A lysine on one of the target's helices stands out at this site, because side chains from distant parts of the binder's sequence converge on it. Beside it runs a mostly nonpolar surface with charged residues at its edges. The target is a CENP-V/GFA domain-containing protein from unclassified Betaproteobacteria, and the binder is a three-helix minibinder of 65 residues. All structures and binding effects described here are computed, not measured.

Target sequence: MAETRATCKRCQATMTLQSVDPVCGQHGVLKVTLLQLPALVCPNMHMRFAVPDFPALLLERLAGEDMTKVPAGEKRGLLFKHYHCGACGSKLGSGEAREDTFDFDIALKDLSPFRVELTLPLYQCPACGKEQIRSLPELRKLVAPAMAHAFEAAGLHPR

Starting binder sequence: MSSVSSEDRKSIRALVELFFYNVEPDEYDSAFEKLIKFVKKYFSPEEVELAKRFIEEYIRRRRRR

Folding the sequences together gives this model.
Amino acid sequence: MAETRATCKRCQATMTLQSVDPVCGQHGVLKVTLLQLPALVCPNMHMRFAVPDFPALLLERLAGEDMTKVPAGEKRGLLFKHYHCGACGSKLGSGEAREDTFDFDIALKDLSPFRVELTLPLYQCPACGKEQIRSLPELRKLVAPAMAHAFEAAGLHPR
Amino acid sequence: MSSVSSEDRKSIRALVELFFYNVEPDEYDSAFEKLIKFVKKYFSPEEVELAKRFIEEYIRRRRRR
């Protein structure tokens, strides 16, 4: 149930549904960019989510589905934790990471489609050459704070 | 000894704030269930318990005068 009109609580002007980009946030090594995000916007550029549970819906989609599509290693060990290549199991070293961006088209109920870009550090396996994030569970934990940063920086507010 | 790092605590706090964004008091139970289901799927039992405490703290702040 996406709202298409609302009254802005800050300035009392009518808000209408518009496409907003870019909405950017970062936490640690994870950067999140939202492109063409549907949001309610007033003439004074105050913004609100068009769907009240949008943050939770997007978080579940990104952390639960889209991030599993990123090539990933595995963190192993009891006393001395190390990262291993997801393809061959060789240790991933401490070499320089290369940033890369993964794009996802997002279709949530009653909203126009929009794009999310995740920018992540990839490490190359010295044995087989596969490029991957070092740990999906570790990077997944950064999505919420990165999204929260993005929403705050954009001025997206509750009702 | 706690296995939850400072960075992981920040991540869990952000989860609570995102799941309770725009949530009215009559929807707190539903939001609680959704968040705990999500945290149980991807986080440790210690992180689940921490999420419960952060939810209680968040609700208390919203009810203060």

The lysine is target K141, which forms salt bridges with binder D8 and E47 and lies against binder S11 and F43. Along the binder's first helix, A14, L15, L18 and F19 cover the nonpolar surface, including target P55, L59, A144 and F151. The following loop brings binder Y21, N22 and E24 to the target's C-terminal end, and the second helix sets F38 against target L59, E60 and A63. Each variant is compared with the parent sequence, meaning the best design so far.

The first variant carries E46K, and predicted affinity is essentially unchanged. Position 46, in the binder's third helix, makes no lasting contact with the target as either glutamate or lysine, which probably explains why reversing its charge matters so little. The parent sequence keeps E46.

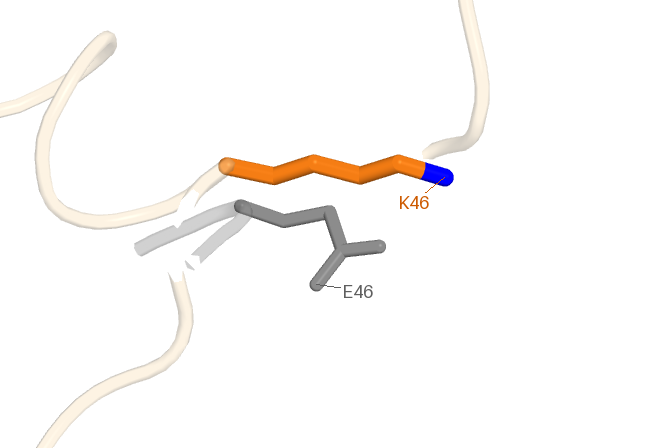
Binder mutation E46K, with the old side chain in gray and the new in orange; target residues, blue in these close-ups, are too distant to appear here. Throughout, dashed lines are the polar contacts of just the one model drawn; only those that persist from model to model count as bonds in the text.

With D8L, in the first helix, predicted affinity rises. The aspartate's salt bridge to target K141 disappears and the leucine finds no steady partner, while elsewhere binder Y42 comes to rest on target A63. These contacts do not readily explain the gain. D8L enters the parent sequence.

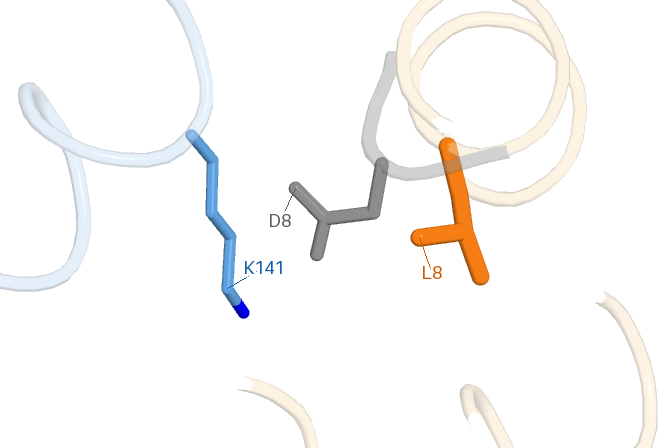
Binder mutation D8L beside target K141.

K34R, in the second helix, is predicted to improve binding. The lysine only grazes target D53, whereas the arginine forms salt bridges with both D53 and E60. Its broad guanidinium group can donate hydrogen bonds in several directions, which likely suits this pair of acidic residues. The mutation is carried forward alongside D8L.

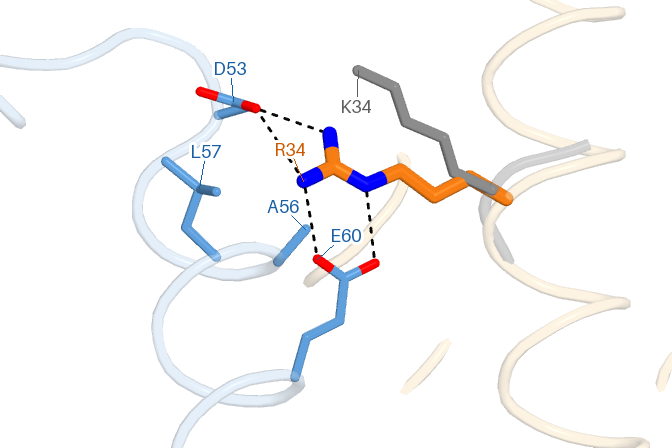
Binder mutation K34R with target D53, A56, L57 and E60.

One turn earlier in that helix, S30K leaves predicted affinity about where it was. Neither serine nor lysine engages the target steadily, suggesting that extra positive charge does little without a partner. S30 stays.

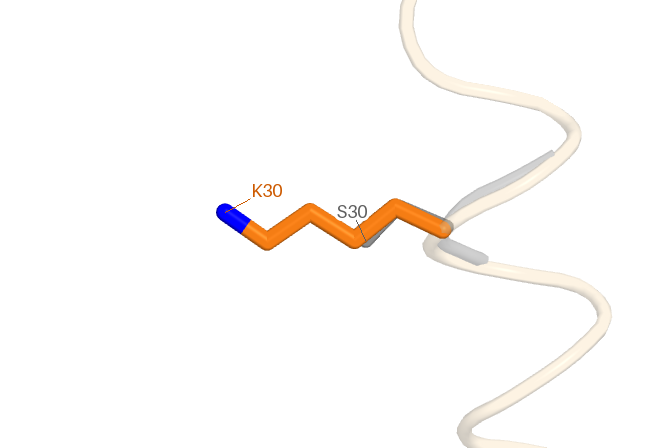
Binder mutation S30K, with no target residue near enough to draw.

The loop mutation N22E has no clear effect on predicted binding. In the parent sequence the asparagine just brushes target R159, and the glutamate instead pairs with target R48. An exposed salt bridge may barely repay the cost of taking water from two charges, which could explain the tie. The mutation is not adopted.

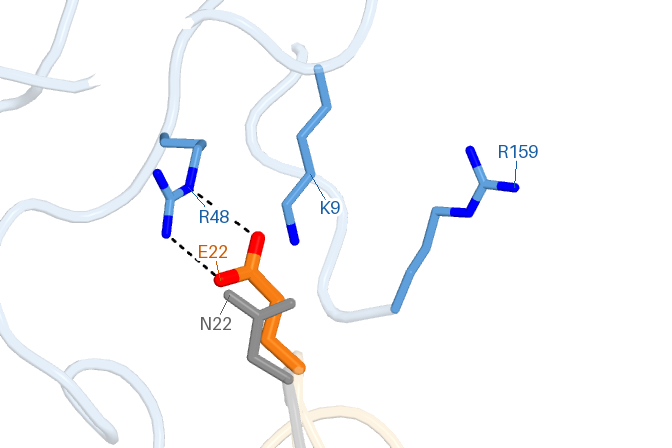
Binder mutation N22E with target K9, R48 and R159.

Next door, Y21W gives much the same predicted affinity as the parent sequence. The tyrosine nestles among target F49, P55, H157 and P158, and the larger indole keeps these neighbors while also reaching F151 and L156. The site evidently has room for tryptophan, but wider contact alone brings no clear gain, so Y21 remains.

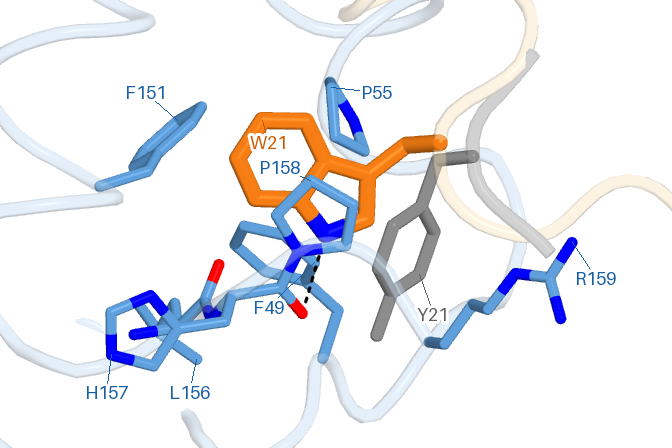
Binder mutation Y21W among target F49, P55, F151, L156, H157, P158 and R159.

Predicted affinity holds steady with L15I, in the first helix. Leucine touches target A144, and isoleucine adds target L59, although binder E17 loses its contact with target P158. This nonpolar patch appears to accept either isomer. The parent sequence is unchanged.

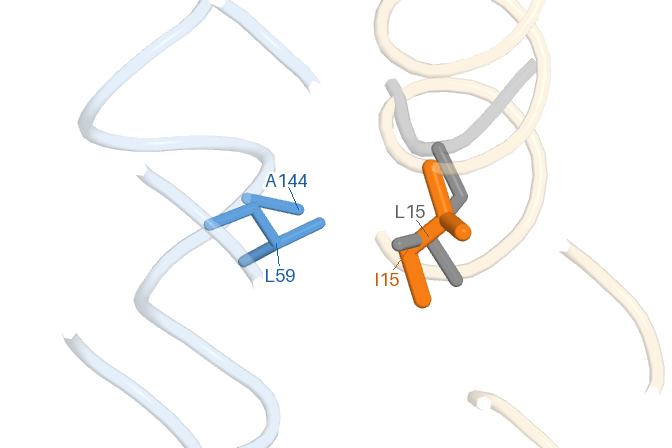
Binder mutation L15I with target L59 and A144.

For the Y21L variant, predicted affinity is lower. Leucine still meets target F49 and P158 but gives up P55 and H157. Other contacts shift too: binder N22 gains a hydrogen bond to the backbone of target P52, while binder Y42 leaves target A63. Flat aromatic rings pack well against prolines and other rings, so the likely lesson is that hydrophobicity alone is not enough here. The variant is set aside.

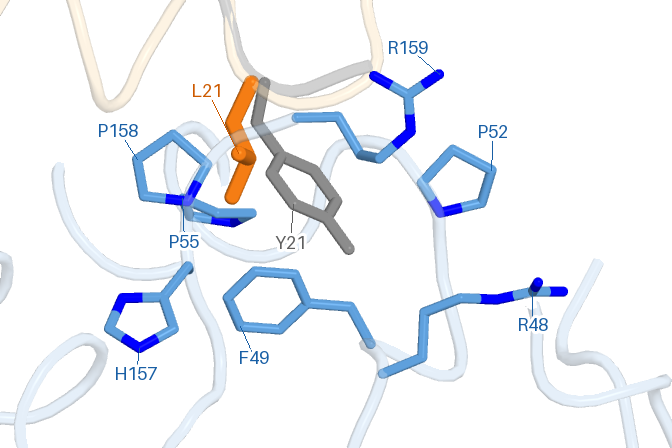
Binder mutation Y21L with nearby target residues, including F49, P52, P55, H157 and P158.

Y21Q is predicted to impair binding. Of the tyrosine's partners, glutamine retains only target P158, and binder N22 again turns to target P52 without making up the difference. A flexible polar chain seems unable to cover the surface that tyrosine or tryptophan covers. The parent sequence keeps its tyrosine.

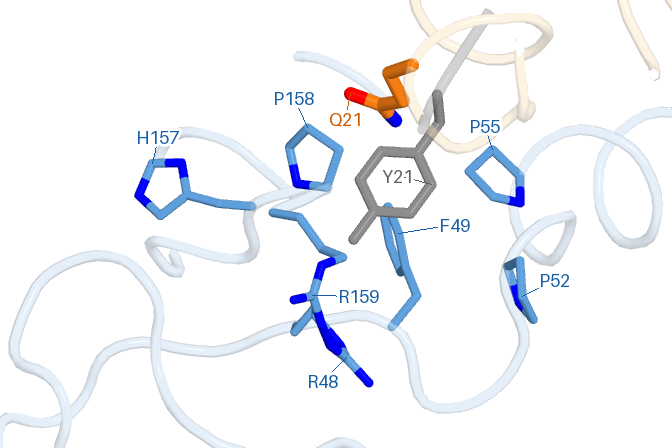
Binder mutation Y21Q with nearby target residues, including F49, P52, P55, H157 and P158.

In the third helix, E47D makes little difference to predicted affinity. Aspartate is one methylene shorter than glutamate and no longer holds the salt bridge to target K141, while binder R34 gains packing against target E60. The lost bridge thus looks dispensable, but with nothing gained overall, E47 stays.

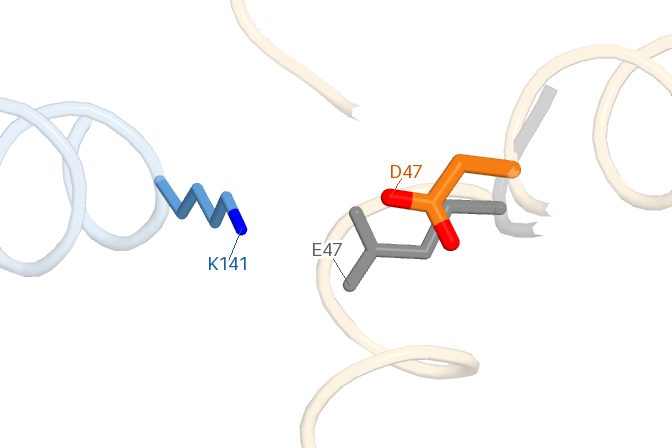
Binder mutation E47D near target K141.

With F43L, in the loop between the second and third helices, predicted affinity falls sharply. The phenylalanine lies against target K141, but the variant cannot be placed reliably on the target, so the leucine's contacts are unknown. The ring may offer a flat face to the lysine's hydrocarbon stem, or it may brace the binder's own fold. F43 is retained.

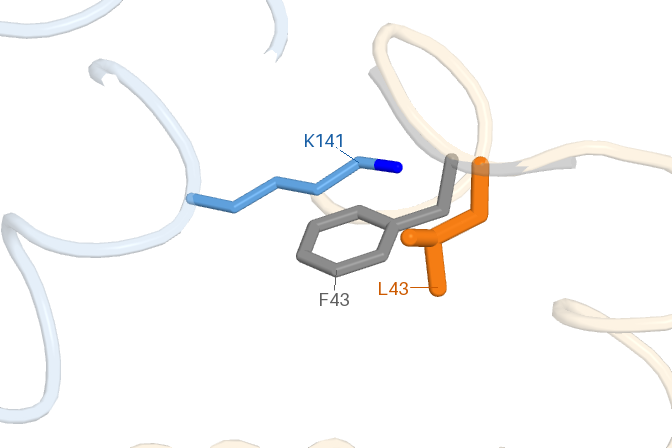
Binder mutation F43L, overlaid on the parent sequence's pose, with target K141.

The next variant combines E17R, Y21N, N22T and F38L, and its predicted affinity is lower. In the first helix, R17 loses the glutamate's contact with target P158. In the loop, N21 touches only P158, while T22 lies against target P52 and P158 and hydrogen-bonds to the P52 backbone. In the second helix, L38 keeps target L59 and E60 but misses A63. Losing the ring at position 21 fits the earlier results, though no single mutation can be blamed. None is carried forward.

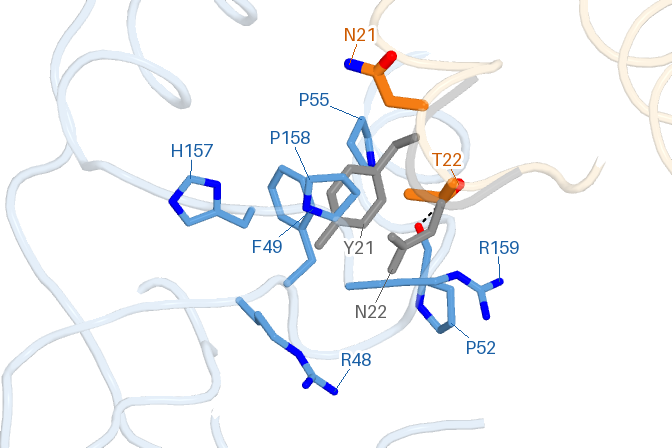
Binder mutations Y21N and N22T with target residues including F49, P52, P55, H157 and P158.

F43D lowers predicted affinity. Aspartate trades the ring's packing against target K141 for a salt bridge to the same lysine. Since neither a complementary charge nor the aliphatic leucine replaces phenylalanine, the ring's size and shape probably matter at this position. The parent sequence stands.

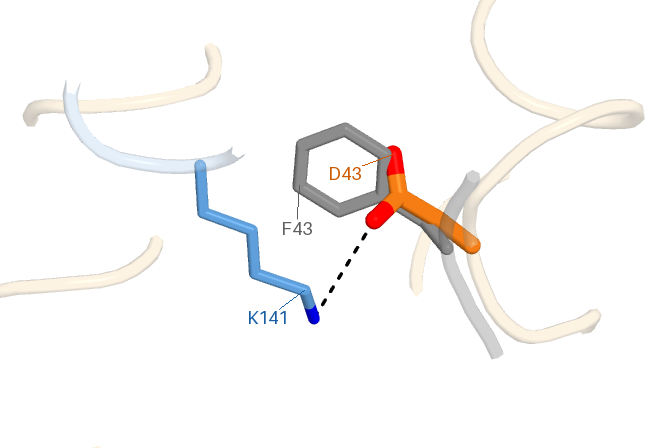
Binder mutation F43D beside target K141.

Together, E7T, L15Y, R34H and F38I are predicted to impair binding severely. No trustworthy bound arrangement emerges, so only the old contacts can be described. Binder E7 hydrogen-bonds to target H27, L15 rests on target A144, R34 bridges target D53 and E60, and F38 covers target L59, E60 and A63. Tyrosine might crowd position 15, and a short, mostly neutral histidine is an unlikely substitute for arginine, but the effects cannot be separated. The variant is dropped.

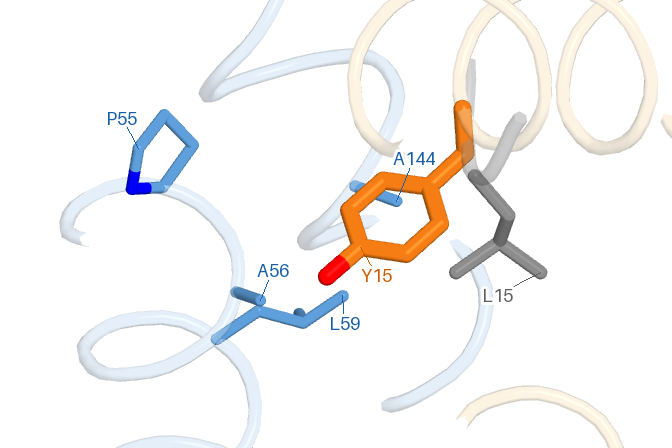
Binder mutation L15Y, overlaid on the parent sequence's pose, with target P55, A56, L59 and A144.

K10E, in the first helix, is roughly neutral for predicted binding. Lysine and glutamate both lean on target H27, so this contact seems indifferent to the sign of the charge. K10 is kept.

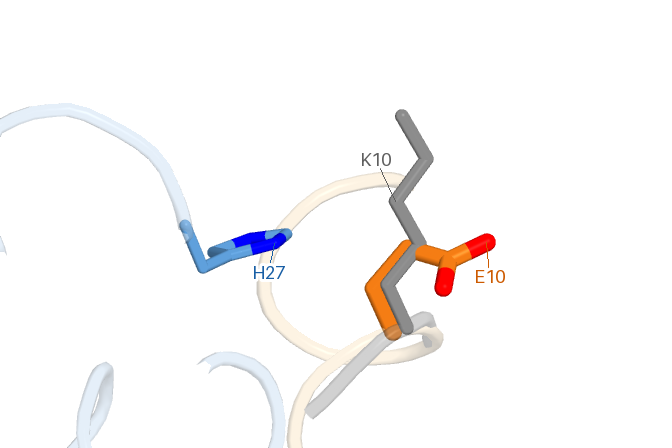
Binder mutation K10E beside target H27.

When L8D, E17L, Y21W and N22E are made together, predicted affinity is higher. In the first helix, D8 restores the original salt bridge to target K141, and L17 presents a nonpolar side chain to target P158. In the loop, W21 keeps the tyrosine's partners and adds target A148, F151, E152 and L156. It also hydrogen-bonds to the backbone of target H157, and its own backbone pairs with that of target R159. Binder E22 settles against R159, and binder E24 forms a salt bridge with it.

Y21W and N22E each made no clear difference alone, so they may help only in combination, perhaps by seating the loop against the target's C-terminus. The mutations at positions 8 and 17 could also be responsible. The whole variant becomes the parent sequence.

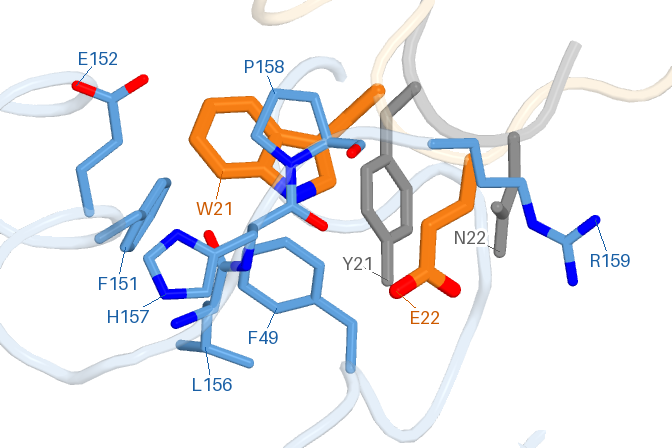
Binder mutations Y21W and N22E with target F49, F151, E152, L156, H157, P158 and R159.

On this background, L15I leaves predicted affinity about level. Leucine now touches both target L59 and A144, whereas isoleucine keeps only L59, which binder L18 also picks up. The two isomers again seem interchangeable, and L15 stays.

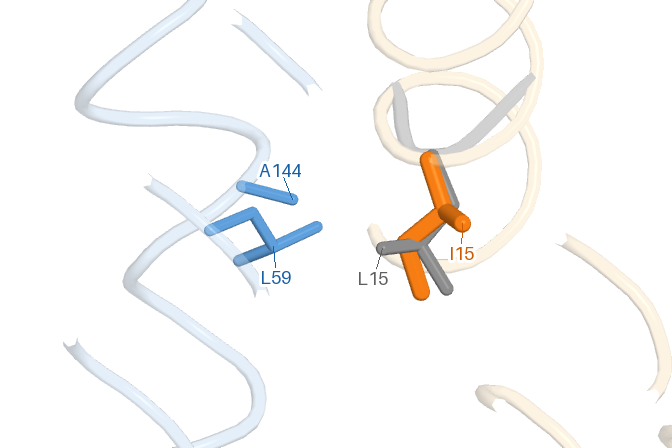
Binder mutation L15I next to target L59 and A144.

The best design overall is the variant that combined L8D, E17L, Y21W and N22E. Because position 8 has returned to aspartate, it differs from the start by E17L, Y21W, N22E and K34R. Its predicted affinity is far higher than the starting design's, and its interface is modelled with confidence.

Final binder sequence: MSSVSSEDRKSIRALVLLFFWEVEPDEYDSAFERLIKFVKKYFSPEEVELAKRFIEEYIRRRRRR

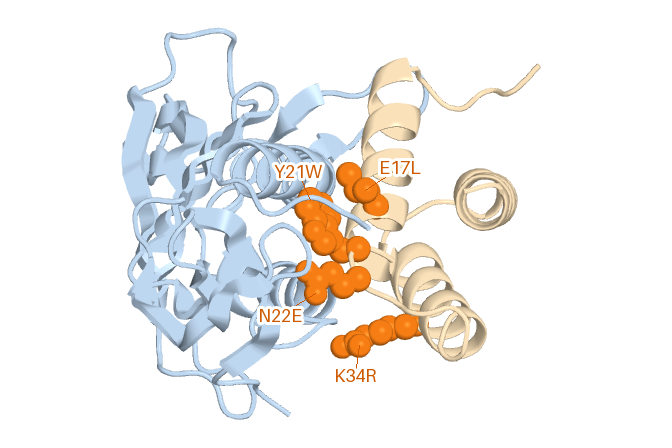
The final complex, with the target in pale blue, the binder in pale orange and the side chains that differ from the start as orange spheres.

For this target, the predictions favor a nonpolar binder face flanked by aromatic rings and well-placed charges. Binder A14, L15, L18, F19 and F38 cover the surface around target P55, L59 and A144, although only position 15 was varied alone, and it accepts leucine or isoleucine. Position 21 needs a large aromatic side chain against target F49, P55, H157 and P158, with tryptophan doing best in the company of D8, L17 and E22. Arginine is preferred over lysine at position 34, facing target D53 and E60, and phenylalanine is preferred at position 43, against target K141. Charge changes at binder positions 10, 30 and 46 do little, and neither salt bridge to K141 appears essential by itself. The changes to avoid are those that replace the ring at position 21 or 43 with an aliphatic or small polar side chain, even when a new salt bridge comes with the exchange.